# Side-chain replacements in a minibinder against an Actinomyces Raf-like protein

The target was a Raf-like protein from Actinomyces, possibly a single domain of it.

Target sequence: MLRRWDRSKSSWEGRVSGSPGLGVSSPGIDGDGRFLPGHTGRGADASPELRLDGLTQDAERLAVVLTDETHPLLGTMTHWLVWNLPAGPVIGGGLPPGRTTRDGAVQGRGYGLHRYRGPKPPRGTSHRYSLLVLALDAPLDCPASAGSRRFWRAASGHVLQWGVLEGVFE

Starting binder sequence: MSKYEKRVMRFLKETLSEEEKKLLPSFRKYFRKNFKDIDDDDVLEEDIKEDAFEIFANFVASKL

Backbone model:
């Protein structure tokens, strides 16, 4: 039996450490805060470009987590996990599928798959998503077979800084 | 049936209620269509449980 889900918390609460306030923006989210269709399951489903403001000079690598914050049964659902991206002010969009992706970054299991899988809420509904970016003090020793729980365990103690960009899609 | 699918189905059979188990034939069809050719033999049991729960919940949500 699927259990009743509590939707009172954001997916990053109690999981992130380090300094908040890493600025995260994207040309893939419009002025109304909506994902452009090309970054969703109703279009090309390509990862959006992410632009970072105020990234600490101590960052060695980056991680990105896409989460549906409003899943009707689960409350939150991890769509996409990538870590060990090179530190820099821009994460290029369109990261290819696979256990490794651009620049040798590791792409974990966003509900079973090693690829970006963007918003695709049931027709007639609107969901809220978060793109969380973590600045890491070192590459994580975490294999691509990891899902969300193992990722967060591996990231524990390594997060220097973080920021979140929220978007909606219907 | 792949090793990954067998592990997912075993977890669901052990965990789901009798009412939920009635959905397993439709779920298997959904699973094979959307999760074909997953080859992650190094996936830990905790990752299998996580995947199974999320994939099944998403299947149920798609029928609402």

All structures and effects on binding described here were computed by a prediction model, and none was measured in a laboratory.

## Round 1: Y4->F + E20->V + E50->R + E54->I

With Y4->F + E20->V + E50->R + E54->I, predicted affinity was far lower than for the starting binder, which was kept. The variant could not be placed reliably on the target. Originally, Y4 in the binder's first helix had hydrogen-bonded to target R109, and E20 in its second helix to the backbone of target M1 and L2. In the third helix, E50 had hydrogen-bonded to the backbone of target S148 and R149, while E54 lay against target L74. Any of these changes could have contributed.

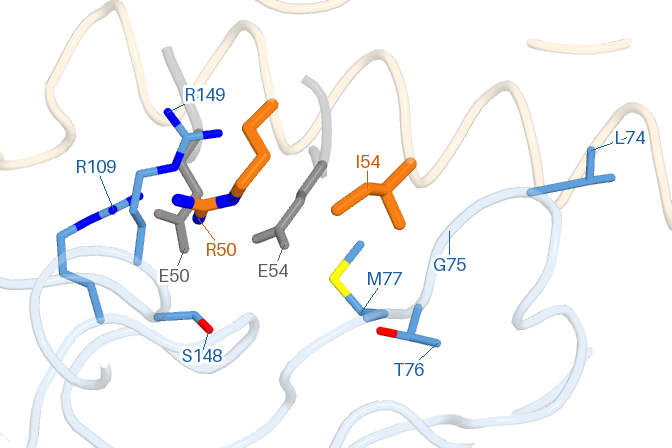
E50->R and E54->I near target L74, M77, S148 and R149, with old side chains in gray, new ones in orange and target residues in blue. Throughout, dashed lines are the polar contacts of just the one model drawn; the text goes by what most predictions agree on, which may be fewer bonds.

## Round 2: F53->R + A61->L

F53->R + A61->L, both in the third helix, made the modelled interaction stronger, and this became the best design so far. Binder position 53 traded contact with target L2 and L74 for contact with W5. Where A61 had touched target L73, the longer leucine reached P72 and P122, whose rings offer a suitable nonpolar surface. Binder E54 also gained contact with target M77. Neither replacement was tested alone.

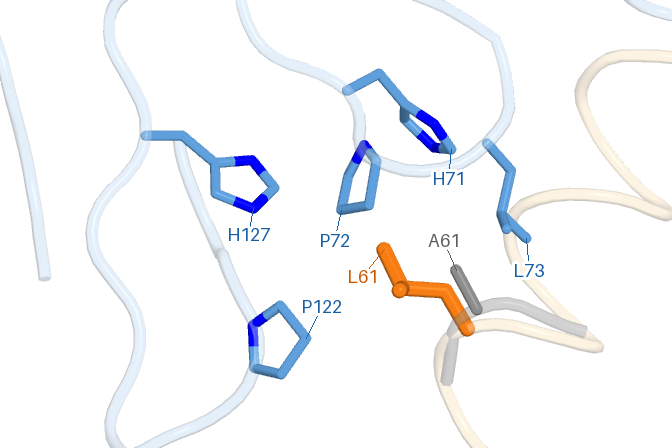
A61->L beside target H71, P72, L73 and P122.

## Round 3: I38->R + D41->L + D47->L + E50->S

I38->R + D41->L + D47->L + E50->S lowered predicted affinity sharply and was discarded. No dependable binding arrangement emerged. In the binder's loop, I38 had rested on target L113, and D41 had only grazed the target. In the third helix, D47 had formed a salt bridge with target R150, and E50 had bonded to the nearby target backbone. Removing acids and adding an arginine probably suited this arginine-rich surface poorly.

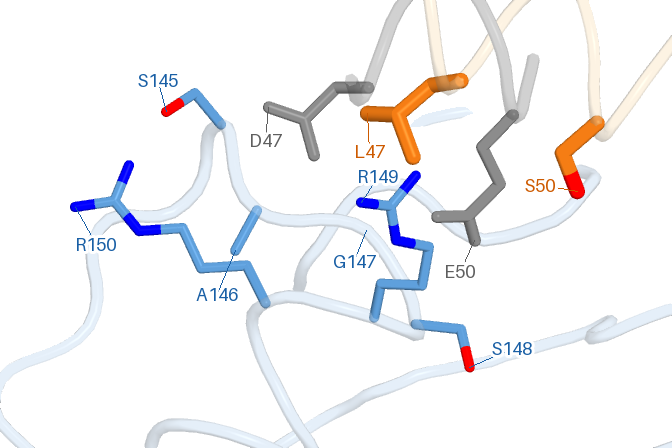
D47->L and E50->S near target G147, S148, R149 and R150.

## Round 4: I38->V

The loop replacement I38->V gave higher predicted affinity and was carried forward. Isoleucine had packed against target L113, whereas the shorter valine only brushed R109, G112 and L113. Binder R53 also lost its contact with target W5. The contacts did not explain the gain, though a smaller residue may have let the loop settle more easily.

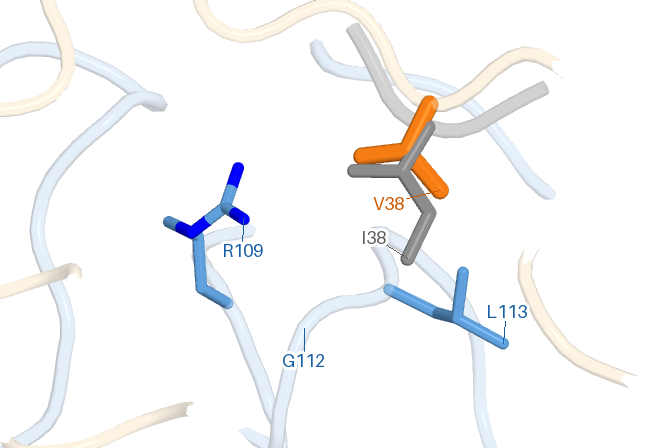
I38->V beside target R109, G112 and L113.

## Round 5: F35->M

After F35->M, the modelled interaction was about as strong as before, so phenylalanine stayed. The ring of this loop residue had lain against target Y111 and L113. Methionine covered G112 and L113 instead, and binder D39 gained a backbone hydrogen bond to target R109. A flexible nonpolar chain could apparently stand in for the ring.

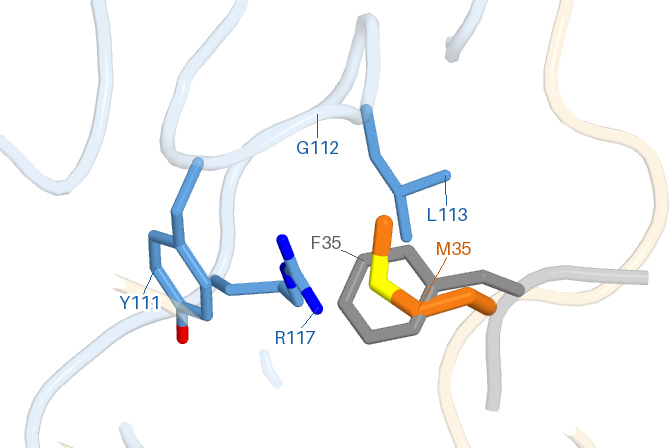
F35->M near target Y111, G112 and L113.

## Round 6: E54->Q

E54->Q left predicted affinity essentially unchanged and was not adopted. Like glutamate, glutamine packed against target L74, M77 and Y111, and it added a hydrogen bond to the backbone of T78. Binder E50 also gained a hydrogen bond to target S148. The two side chains are nearly the same shape, which suggested that position 54 did not need a negative charge.

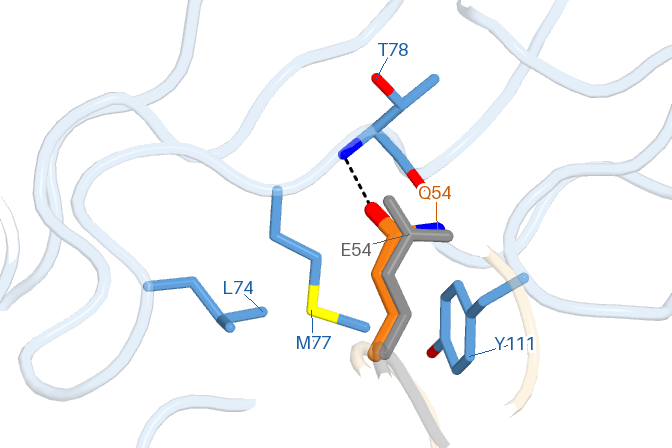
E54->Q among target L74, M77, T78 and Y111.

## Round 7: V38->Q + N58->W

The modelled interaction became weaker with V38->Q + N58->W, and both were dropped. Glutamine in the loop, like valine, hardly met the target. In the third helix, N58 had hydrogen-bonded to target H71 and touched M77. Tryptophan spread over M77, H79, Y111 and K120 but lost that bond. The broader contact may not have repaid the loss, although the loop replacement could also have been responsible.

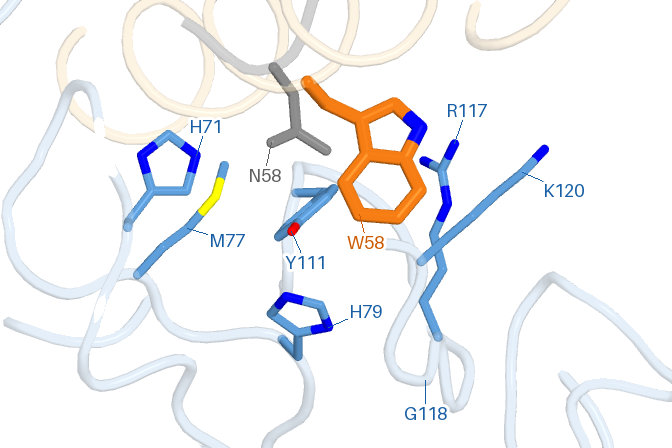
N58->W near target H71, M77, H79, Y111 and K120.

## Round 8: E50->M

On its own, E50->M made predicted affinity much lower, so glutamate was retained. It had packed against target G147 and S148 and accepted hydrogen bonds from the backbone of S148 and R149. Methionine merely touched R149. Elsewhere, binder D51 lost its bond to the backbone of target G112, and new contacts from binder Y30, N34 and F35 did not compensate. The likely cause was that methionine could not replace a carboxylate facing backbone NH groups and an arginine.

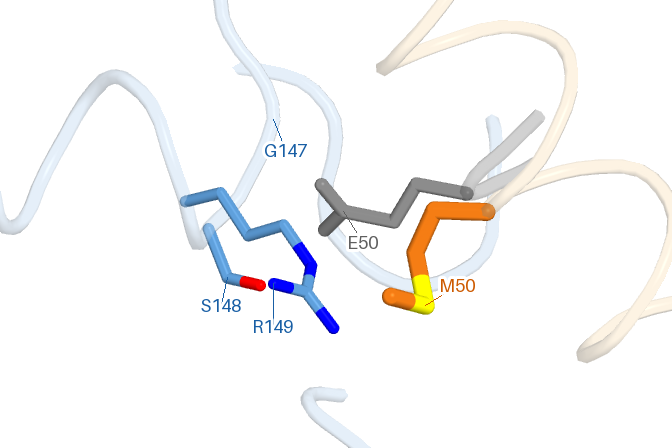
E50->M beside target G147, S148 and R149.

## Round 9: D42->M + E54->M + I55->Q + A57->W

Combining D42->M + E54->M + I55->Q + A57->W weakened the modelled interaction, and the set was rejected. In the loop, M42 kept the backbone hydrogen bond to target S145 and added contact with P143. In the third helix, M54 and W57 touched the same target residues as their predecessors, while Q55 stayed on target Y111 and gained a bond to its backbone. These contacts gave no clear explanation. Lost negative charge and crowding of tryptophan against target L73 and L74 were both possible.

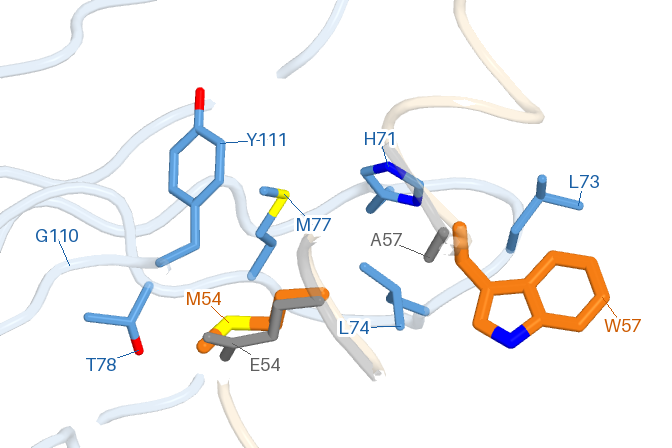
E54->M and A57->W near target L73, L74, M77 and Y111.

## Round 10: A57->H + N58->F

For A57->H + N58->F, predicted affinity fell a long way, and neither was kept. H57 hydrogen-bonded to the backbone of target L74 but no longer touched L73. F58 stayed on target M77 without asparagine's bond to H71. Further along the helix, binder V60 lost target L73 and binder L61 lost target P72. The adjacent rings may have pushed this end of the helix away from the target.

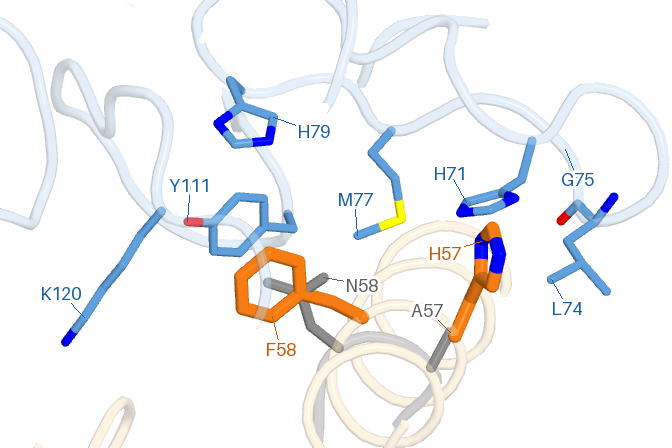
A57->H and N58->F near target H71, L74 and M77.

## Round 11: S17->T + F35->Y + A57->G + S62->H

S17->T + F35->Y + A57->G + S62->H strengthened the modelled interaction, and the variant became the best design so far. Tyrosine differs from phenylalanine by a hydroxyl, and Y35 hydrogen-bonded to target R117 and the backbone of Y111 while packing on G112 and L113. Near the end of the third helix, S62 had made no lasting contact, but H62 bonded to the backbone of target K120 and leaned on P122.

G57 gave up most of alanine's contact with target L73 and L74, perhaps letting the helix sit closer, since binder R53 and E54 gained bonds to the backbone of target L74 and T78, respectively. Loop position 17 remained without steady contact. The gain could not be assigned to any one replacement.

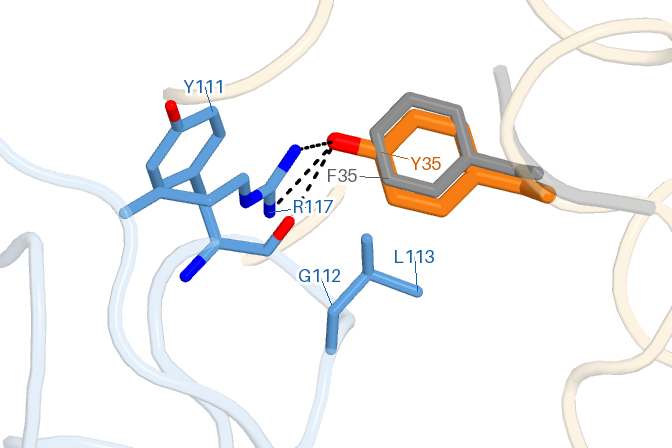
F35->Y beside target Y111, G112, L113 and R117.

## Round 12: Y35->L + E50->R + R53->Q + E54->L

Predicted affinity was far lower with Y35->L + E50->R + R53->Q + E54->L, which went no further. L35 kept the contact with target G112 and L113 but lost tyrosine's hydrogen bonds. R50 left target G147, S148 and R149 and bonded to the backbone of W5 and T76, close to the like charge of target R7. Q53 and L54 lost the bonds to the backbone of target L74 and T78. Abandoning the site held by E50 was a plausible contributor, given round 8.

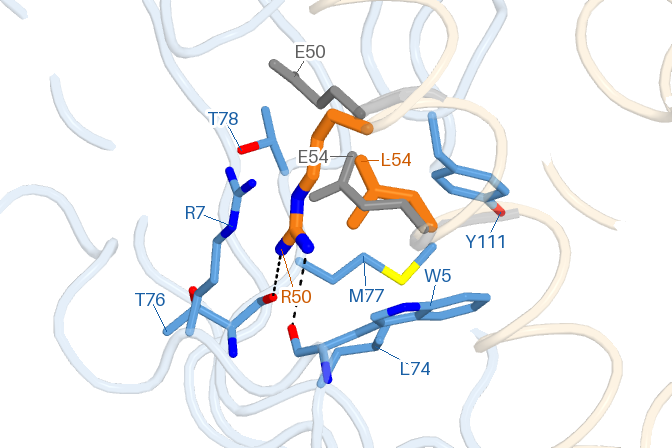
E50->R and E54->L near target W5, R7, T76, M77 and Y111.

## Round 13: E54->H

The single replacement E54->H made the modelled interaction much weaker, so E54 stayed. Histidine still touched target M77, but it bonded to the backbone of L74 instead of T78. The binder's loop contacts also shifted, with D40 taking over the salt bridge to target R99 from D42, which lost its backbone bond to target S145. Since glutamine had been tolerated earlier, the ring's shape seemed a likelier problem than the loss of charge.

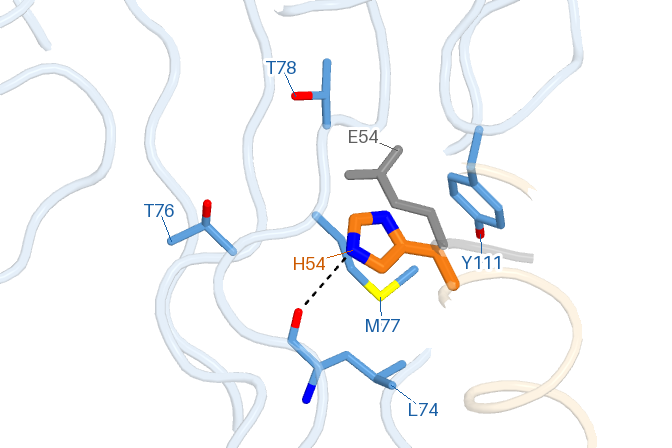
E54->H among target L74, T76, M77 and T78.

## Round 14: E50->D

E50->D made no appreciable difference to predicted affinity, and glutamate remained. The shorter aspartate gave up the packing and backbone bonds along target G147 to R149 but formed a salt bridge with R149. Set beside the methionine result, this suggested that an acid mattered here more than its exact contacts.

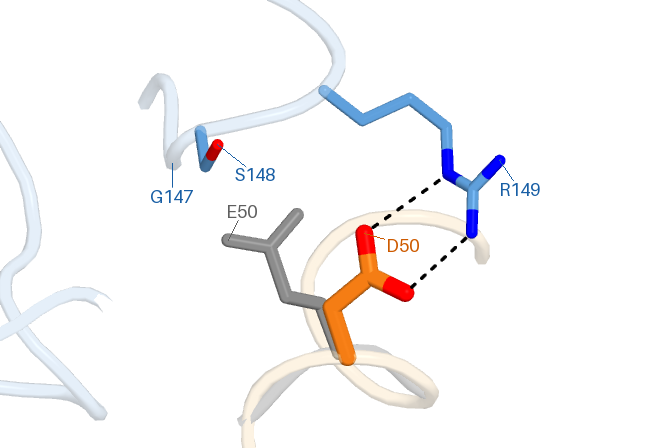
E50->D beside target G147, S148 and R149.

## Round 15: D47->L

With D47->L alone, the modelled interaction was far weaker, and the replacement was rejected. The model found no convincing position for the binder. Aspartate had paired with target R150 and hydrogen-bonded to the backbone of G147, neither of which a leucine side chain can do. D47 therefore appeared to be an anchor, and its loss may have been enough to account for round 3.

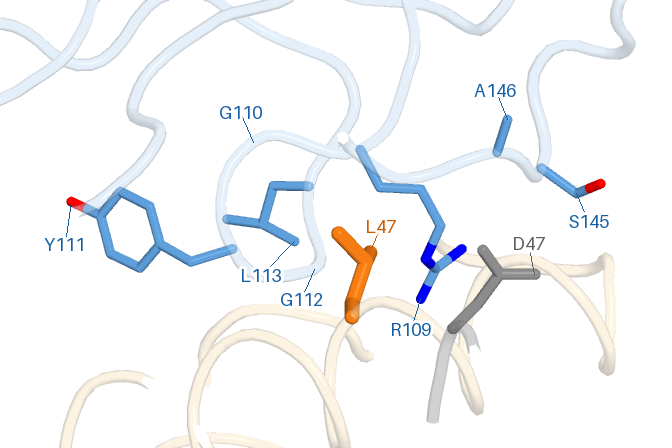
D47->L, with the variant laid onto the earlier design's pose, near target R109, S145 and A146.

## Round 16: E20->I + Y35->F + E46->W + D51->N

E20->I + Y35->F + E46->W + D51->N brought a large drop in predicted affinity and was set aside. The complex could not be modelled with confidence. Binder E20 had by then only skimmed target M1, and F35 had been compatible with earlier designs. Suspicion thus fell on the third helix, where E46 had formed a salt bridge with target R153, and D51 had paired with target R109 and bonded to the backbone of G112. Neither acid was replaced alone.

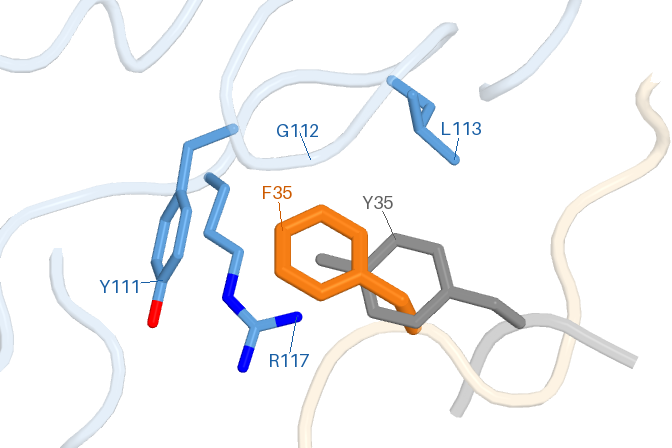
Y35->F near target Y111, G112, L113 and R117.

## Round 17: L61->Y

Following L61->Y, predicted affinity held about level, so leucine was kept. Both side chains packed against target H71, P72, L73 and P122, and tyrosine also touched and hydrogen-bonded to H127. The site evidently had room for a ring, but the extra bond brought no clear benefit.

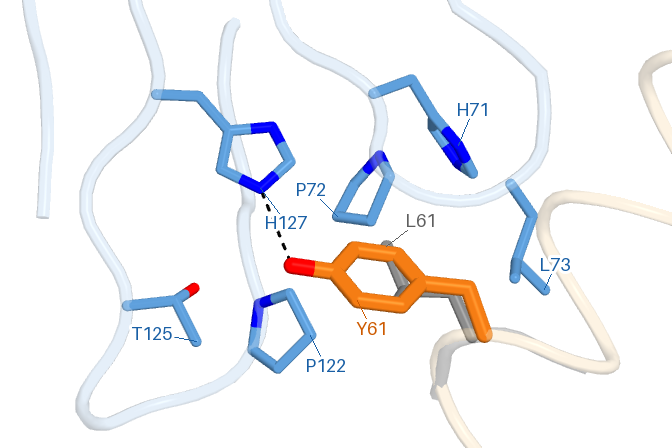
L61->Y among target H71, P72, L73, P122 and H127.

## The final design

The best design overall came from round 11 and carried S17->T + F35->Y + I38->V + F53->R + A57->G + A61->L + S62->H. Its interface was modelled with confidence, and its predicted affinity was far higher than that of the starting binder.

Final binder sequence: MSKYEKRVMRFLKETLTEEEKKLLPSFRKYFRKNYKDVDDDDVLEEDIKEDAREIFGNFVLHKL

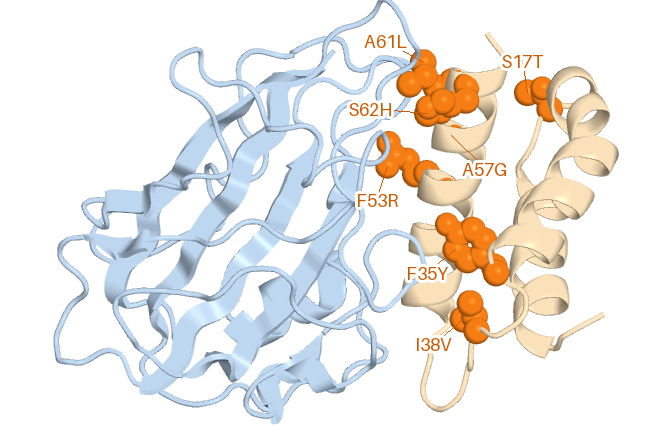
The whole final complex, with the target in pale blue, the binder in pale orange and side chains that differ from the start as orange spheres.

## What the predictions favored against this target

The predictions favored an acidic stretch of binder facing the target's arginines. The firmest evidence was for D47, against target G147 and R150, and for glutamate or aspartate at binder position 50, beside target R149. Binder D42, E46 and D51 paired with target R99, R153 and R109, respectively, but were changed only in combinations.

Further along the third helix, the model preferred a flexible polar residue at position 54, glutamate or glutamine, over target L74 and M77. Leucine or tyrosine at position 61 suited the patch around target P72 and P122. The best design also had a small residue at 57, N58 bonded to target H71, and R53 and H62 bonded to the target backbone, although none of these was tested separately. In the binder's loop, valine was favored over isoleucine at 38, and position 35 accepted methionine, phenylalanine or tyrosine against target L113.

The replacements most clearly disfavored were nonpolar residues at 47 or 50 and histidine at 54. Rings at 57 or 58 also appeared only in designs with lower predicted affinity. Added contacts alone were a poor guide, as they often came with an unchanged or weaker modelled interaction.